The starting design is a 73-residue minibinder of three helices, set against a mostly helical surface of a PadR N-terminal domain-containing transcription regulator from Thermoplasmata. All structures and binding effects described here are computed, not measured.

Target sequence: MEMTGHFKGFLKIHILKLISEKPSSGYGLMNSIEEISGRRPSAGSIYPLLKDLEKRGLIEAQHKNKKTNYVITDKGKKALEELRKRRKDFLESVSRSLSTYSIIFDDEDAKFVLKQMNFYRKFSELPVPAEIWKEFRKLRNNFFELLYLASKDDEIKLRLIKILRNTNLEIERIKKSG

Starting design: GDEEIAKLYLSLASLAVAFYFGGEEGDDEAVERAMSKFERLLTEASKSVPDDKEKELVKQAQEVLEKMKEYIE

A model of the two together, with the target as the first chain:
């Protein structure tokens, strides 16, 4: 079974990163990934990837008290470092390509996307707690649903503006006290 | 032409966003769809016989695809 061609490596990378932070069980990994992404991967997707990582020597099973935890090996740490470098190379190539395109065609949509990418790149390098990320996802989803409702109801539109205004004020207060 | 390049680069921007959010949201289907669309549009743009500036943009997009595959494969 192929989970989807290009995607397998992506989930595998998440698993390896989580195991590098602490010894982890397959069940614990499913919980951690759900907290980070908001979507729980199935046992059918997680356990074959763990078996592959173990076969390749990147993680090692520890059997203690009838439980199996996985720990990263030295080979796994080196693989993770290389994957971090490849991710950086990929994202830099995307930024260069979009920058070239935005200049050649003077395209304002491409410039806006490039700004968003630079923001997300910087954000992804920060150790953001999973709880903050989870709340941000909830807010984003609620916000887009509310935008749809606001497009059809002026009362909701005015309330959304007030909510955004008050939120911005509180964020600015926090930034100044920091 | 300009339209093929514009579609390609819009798909590249979408891919980057999907790739970032895929890692934070675990939306593997969105990432896979974005990858497939980018590869298809890159193939179409390559066939359109672009001018010198467009050839450079296609070349850079092909380099992006190679680095993407090196990372996930």
């Amino acid at each position: 079974m192929e989970m989807t061609g290009h995607f397998k490596g992506f989930l595998k990378i998440h698993i390896l990163k989580l195991i590098s932070e602490k010894p982890s069980s397959g069940y614990g990994l499913m919980n951690s990934i759900e907290e980070i992404s908001g979507r729980r991967p199935s046992a059918g997707s997680i356990y074959p990837l763990l078996k592959d990582l173990e076969k390749r020597g990147l993680i090692e099973a520890q059997h203690k008290n009838k439980k199996t935890n996985y720990v990263i090996t030295d080979k796994g740490k080196k693989a993770l470092e290389e994957l971090r470098k490849r991710r950086k190379d990929f994202l830099e190539s995307v930024s260069r390509s979009l920058s070239t395109y935005s200049i050649i065609f003077d395209d304002e949509d491409a410039k806006f996307v490039l700004k968003q990418m630079n923001f997300y790149r910087k954000f992804s390098e920060l150790p953001v707690p999973a709880e903050i990320w989870k709340e941000f996802r909830k807010l984003r989803n609620n916000f887009f649903e509310l935008l749809y409702l606001a497009s059809k109801d002026d009362e909701i539109k005015l309330r959304l503006i007030k909510i955004l205004r008050n939120t911005n004020l509180e964020i600015e207060r926090i930034k100044k006290s920091g | 032409g300009d339209e093929e390049i514009a579609k390609l680069y819009l798909s590249l921007a979408s891919l980057a966003v999907a790739f970032y959010f895929g890692g934070e949201e675990g939306d593997d289907e969105a990432v896979e769809r974005a990858m497939s669309k980018f590869e298809r549009l890159l193939t179409e743009a390559s066939k359109s016989v672009p001018d010198d500036k467009e050839k450079e943009l296609v070349k850079q997009a092909q380099e992006v695809l190679e680095k993407m595959k090196e990372y996930i494969e």

Binder helix 1 runs from target Y101 past L98 and M117 to Y120. Helix 3 lies along the target stretch from L83 to F105, and helix 2 meets the target's N-terminal end. Each step modifies the parent sequence, the best design so far, and its substitutions are kept only if predicted binding improves.

## Step 1: F19Y and M35W

The F19Y, M35W variant is predicted to bind less strongly than the parent sequence. Binder Y19 keeps target F10, R87 and F90 but loses L91, while position 35, in helix 2, moves from target H6 to F7. The hydrogen bond from binder E39 to target H6 also goes. Either substitution could be responsible.

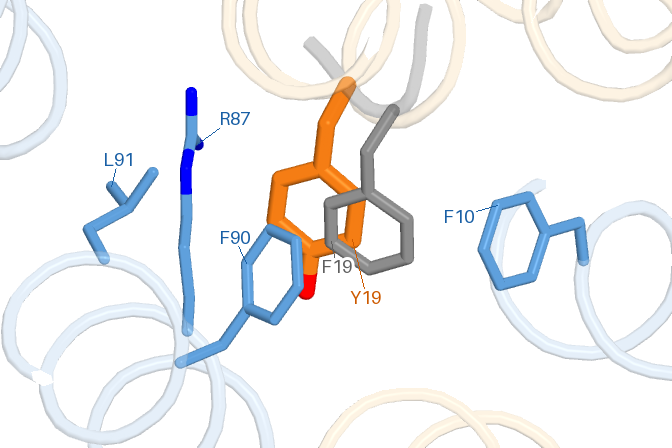
F19Y beside target F10, R87, F90 and L91, with the old side chain gray, the new one orange and target residues blue. The close-ups each come from a single predicted structure, whose polar contacts are dashed; a bond that most other predictions lack is treated as absent in the text.

## Step 2: L12R, Y20W, E24I and E73T

With L12R, Y20W, E24I and E73T in place, the binder is expected to fall far short of the parent sequence. It cannot be placed reliably on the target, so its contacts are unknown. Binder L12 normally rests on target V94 and L98, where a charged arginine plausibly fits poorly, but the other substitutions may contribute.

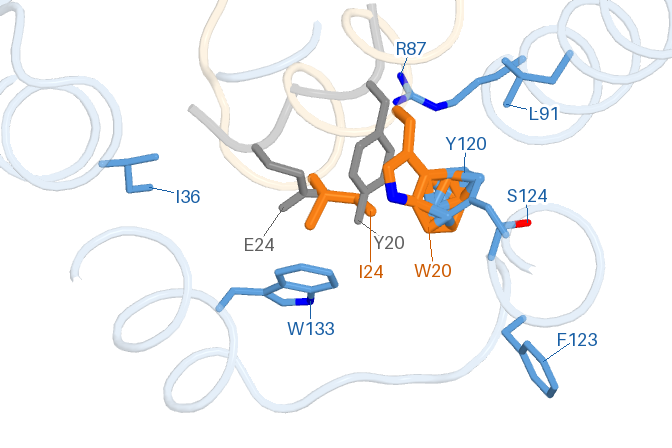
Y20W and E24I with target I36, R87, Y120, F123 and S124.

## Step 3: E39M

Once E39M is made, the modelled binder grips about as tightly as the parent sequence. This helix 2 position trades a hydrogen bond to target H6 for nonpolar contact with M3, suggesting that the bond is replaceable.

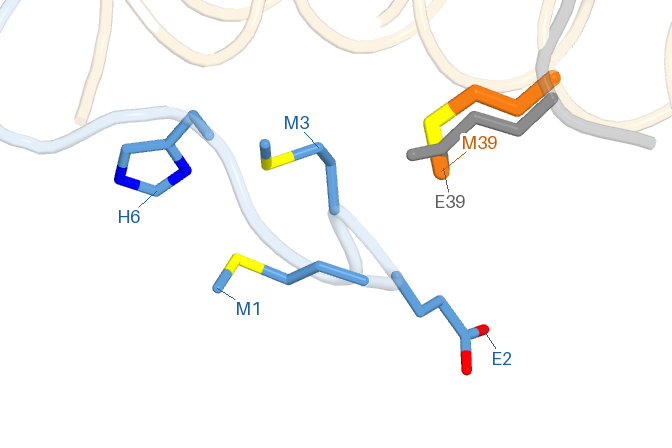
E39M near target M1, E2, M3 and H6.

## Step 4: D28S and E32R

Together, D28S and E32R are predicted to be neutral for binding. In the binder's loop, the small S28 leaves target F7 and only grazes F10. Binder position 32 shifts from target T4 to F7, perhaps making up the loss.

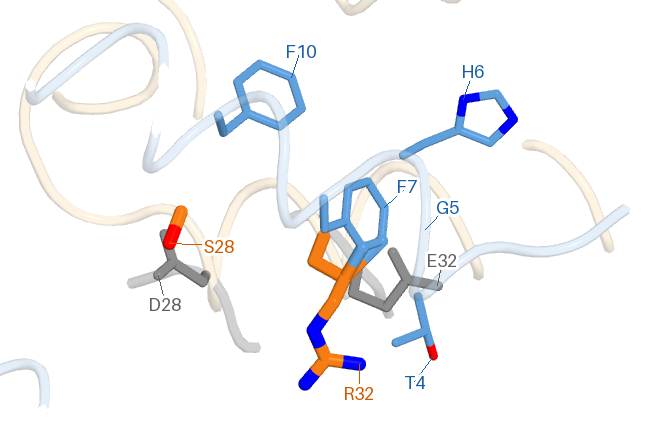
D28S and E32R with target T4, H6, F7 and F10.

## Step 5: G23H and V64W

The sequence containing G23H and V64W is computed to bind far more loosely. Binder G23 forms a backbone hydrogen bond to target H14, whereas histidine lies against target F10, I13 and R87. In helix 3, W64 retains target F90, S93 and V94 and adds a hydrogen bond to S97, but helix 1 loses contacts with target L98 and M117. The loop may need glycine's flexibility, or tryptophan may crowd the interface.

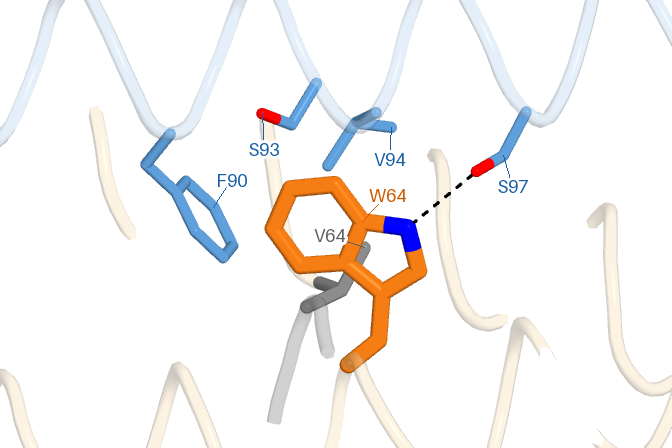
V64W against target F90, S93, V94 and S97.

## Step 6: F19Y and F21Q

The F19Y, F21Q variant is predicted to bind about as strongly as the parent sequence. Binder Y19 again loses target L91, and Q21 only brushes target Y120, though binder A16 and Y20 gain contacts. Tyrosine at 19 is therefore tolerable in this pairing, which casts suspicion on M35W in step 1 without isolating it.

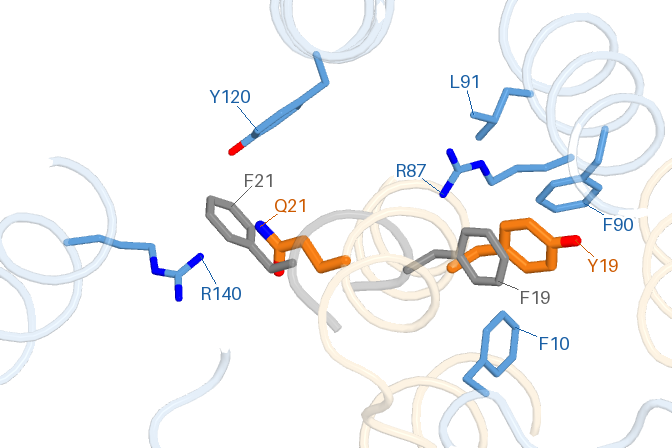
F19Y and F21Q with target F10, R87, F90, L91 and Y120.

## Step 7: I72M

With I72M in place, the binder is expected to match the parent sequence. At the end of helix 3, methionine exchanges target H6 for F7 and F10. A flexible nonpolar chain suits these rings, but contacts elsewhere are both gained and lost.

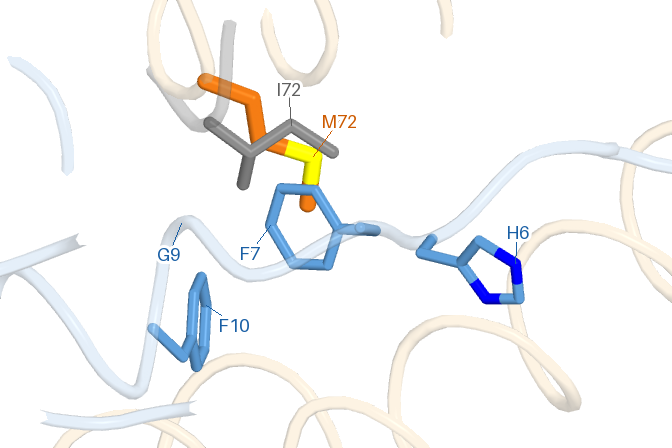
I72M beside target H6, F7, G9 and F10.

## Step 8: A16K

Once A16K is made, the modelled grip is looser than that of the parent sequence. This helix 1 alanine touches target M117. Lysine keeps that contact, reaches target L91 and V94, and forms a hydrogen bond to S95. Burying a charge among nonpolar side chains probably costs more than the added contacts return.

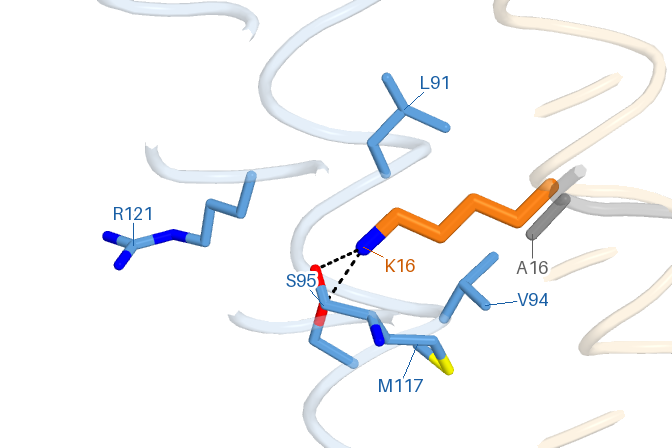
A16K among target L91, V94, S95 and M117.

## Step 9: D28E and L57A

The pair D28E and L57A is predicted to be strongly detrimental to binding. Binder E28 extends beyond target F7 to K8, F10 and L11, with hydrogen bonds to the backbone of the last two. In helix 3, however, L57 covers target T100, Y101, I104 and F105, and alanine reaches only F105. Uncovering this largely hydrophobic patch is the likelier cause, though neither substitution is tested alone.

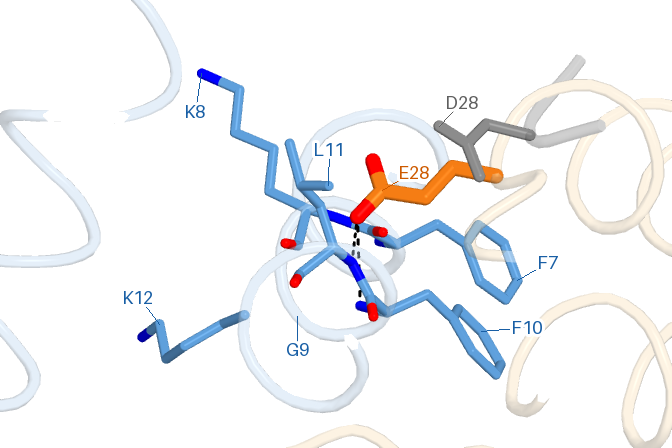
D28E with target F7, K8, F10 and L11.

## Step 10: E25D

The sequence containing E25D binds with essentially unchanged predicted strength. The shorter loop residue stays against target R137 and adds a salt bridge to R140. Competition from water often makes such ion pairs worth little, which may apply here.

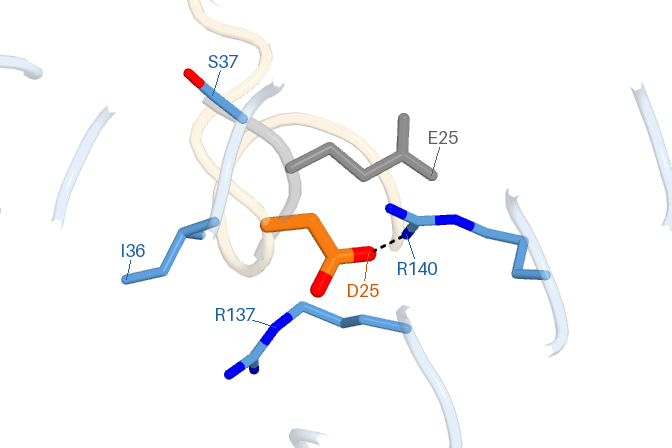
E25D near target I36, S37, R137 and R140.

## Step 11: G22W, L57F, Y71H and E73R

The variant with G22W, L57F, Y71H and E73R is predicted to bind less strongly than the parent sequence. Binder F57 retains only target Y101. Binder H71 keeps target R87 and gains F10, but gives up tyrosine's contacts with I13, L83 and R86. The binder's W22 and R73 hardly engage the target. Poorer packing along helix 3 is a reasonable explanation.

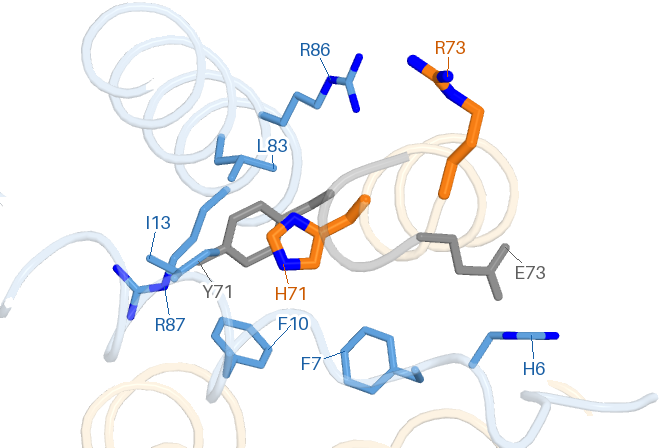
Y71H and E73R with target F10, I13, L83, R86 and R87.

## Step 12: L15F

With L15F in place, the binder is expected to outperform the parent sequence. Leucine at this helix 1 position makes no lasting target contact, while phenylalanine reaches target F90. Binder M68 also gains target F10. The ring probably extends the hydrophobic cluster around target F90. L15F is carried forward.

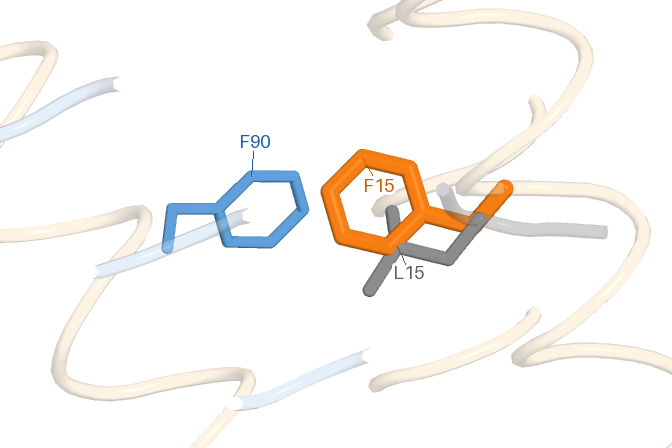
L15F beside target F90.

## Step 13: Y9F and E29N

Once Y9F and E29N are made, the modelled binder grips more loosely than the parent sequence. Binder F9 keeps target S97 and Y101 and adds L98. In the current parent, helix 2 residue E29 touches target F7 and forms a salt bridge with R39, whereas neutral asparagine only skims both. The lost charge pair may explain the decline, although Y9F cannot be excluded.

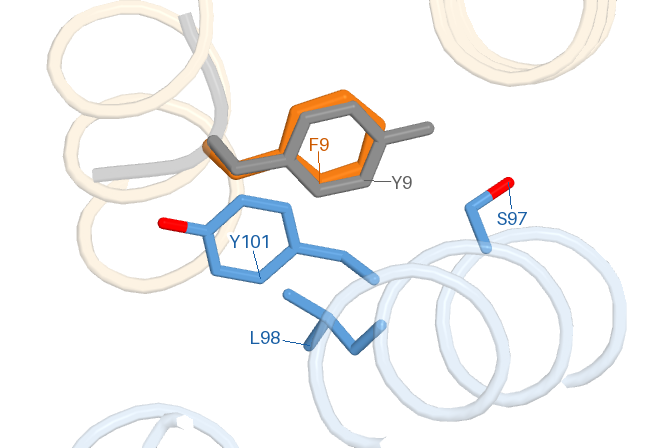
Y9F with target S97, L98 and Y101.

## Step 14: V64A

Applied to this binder, V64A is predicted to be neutral. Alanine largely withdraws from target F90, S93 and V94, so valine's contacts there seem to contribute little. An interface position is not necessarily an anchor.

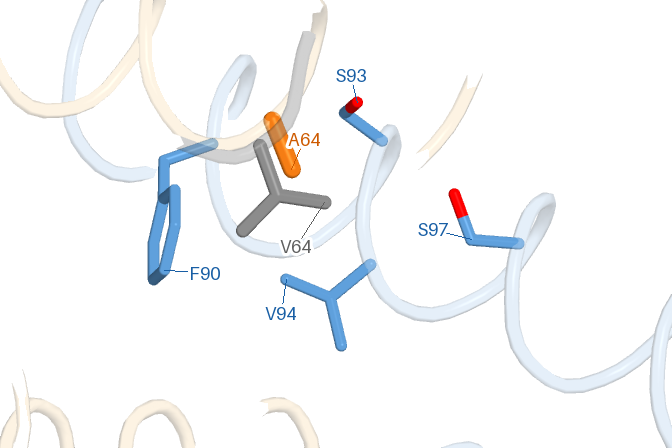
V64A facing target F90, S93, V94 and S97.

## Step 15: Y9N, A13Q, Y20M and F21W

The sequence containing Y9N, A13Q, Y20M and F21W is computed to bind more tightly. Along helix 1, N9 keeps target Y101 but loses S97, and binder Q13 stays on target V113. Binder M20 touches target M117 as well as Y120, while position 21 leaves Y120 for target F136 and R140. Methionine's pliable packing and tryptophan's reach may both help, but their effects cannot be separated. All four substitutions join the parent sequence.

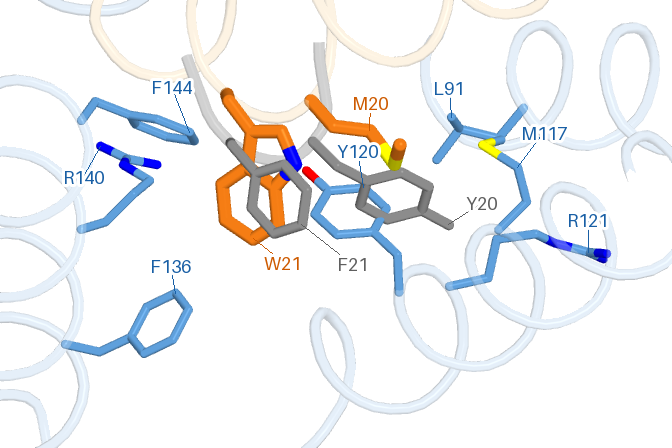
Y20M and F21W with target M117, Y120, F136 and R140.

## Step 16: W21E and D27E

The W21E, D27E variant is predicted to bind more strongly than the parent sequence. Binder E21 loses target F136 but remains against R140, whose positive charge may favor an acid. In the loop, position 27 trades a salt bridge with target R39 for contact with L11 and a hydrogen bond to S45. Helix 1 also gains contacts with target A110, V113 and Q116. The benefit belongs to the pair, and both are kept.

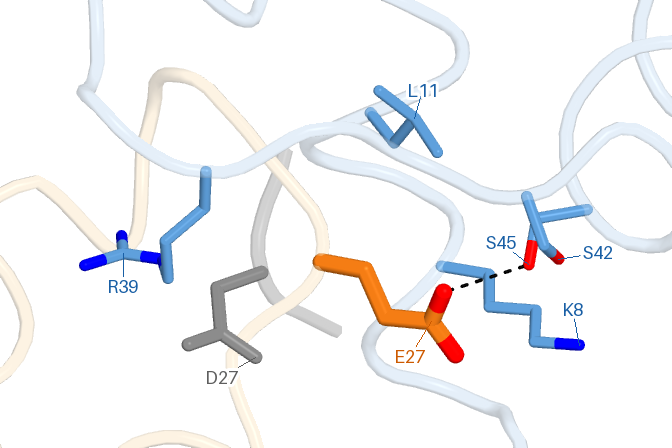
D27E near target L11, R39, S42 and S45.

## Step 17: M20V, S36A, K67Q and E70D

With M20V, S36A, K67Q and E70D in place, the binder is expected to underperform the parent sequence by a wide margin. Binder V20 keeps target M117 and Y120 but loses Q116, and binder A36 releases target M3. Binder Q67 and D70 preserve the earlier contacts. Target Y120 also loses binder F19 and E24. Valine, shorter and less suited to helices, may unsettle this region, but the contacts do not clearly explain so large a drop.

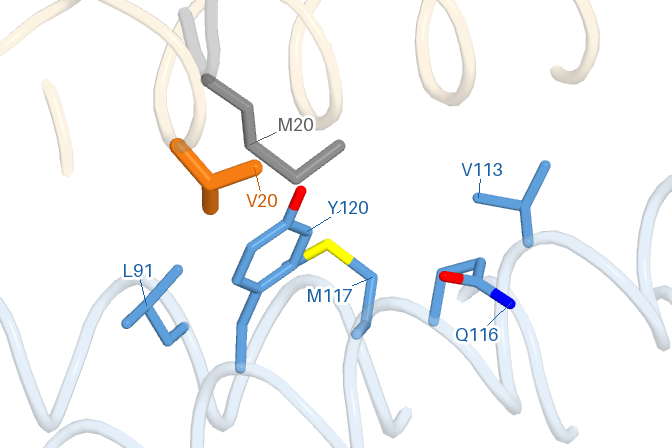
M20V with target V113, Q116, M117 and Y120.

## The resulting design and the target's preferences

The best design comes from step 16 and is predicted to bind far better than the start, with a confidently modelled interface. Relative to the start, it carries Y9N, A13Q, L15F, Y20M, F21E and D27E.

Final design: GDEEIAKLNLSLQSFAVAFMEGGEEGEDEAVERAMSKFERLLTEASKSVPDDKEKELVKQAQEVLEKMKEYIE

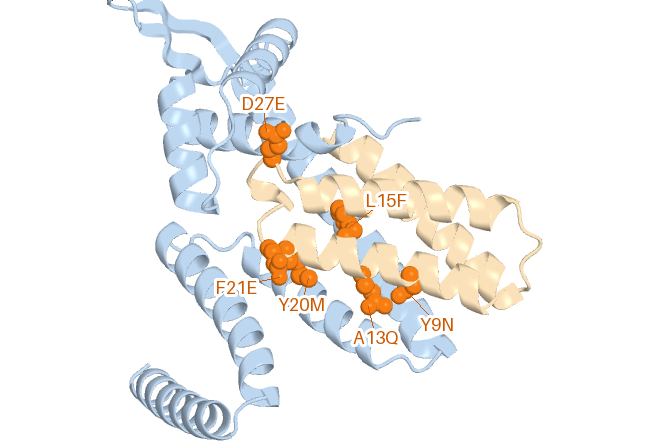
The final complex, with the target pale blue, the binder pale orange and side chains that differ from the start as orange spheres.

The predictions favor a hydrophobic center around target F10 and F90, supplied by binder F15, F19, M68 and Y71. Only F15 has a benefit shown in isolation. They also favor keeping leucine at binder 12, against target V94 and L98, and at binder 57, against target Y101 and I104. Methionine appears to suit binder 20, beside target M117 and Y120. Toward the edge, the better designs place glutamate at binder 21, by target R140, and at binder 27, by target S45, and retain it at binder 29. These preferences are inferred from grouped substitutions.

The predictions disfavor lysine in place of the small binder A16. Less certainly, they disfavor arginine at binder 12, alanine or phenylalanine at 57, valine at 20, histidine at 71, and added bulk at 23 and 64 together. Binder positions 25, 39 and 72 tolerate the alternatives tried, as 64 does alanine. Overall, matching a side chain's size and polarity to its surroundings seems to serve predicted binding better than simply adding contacts.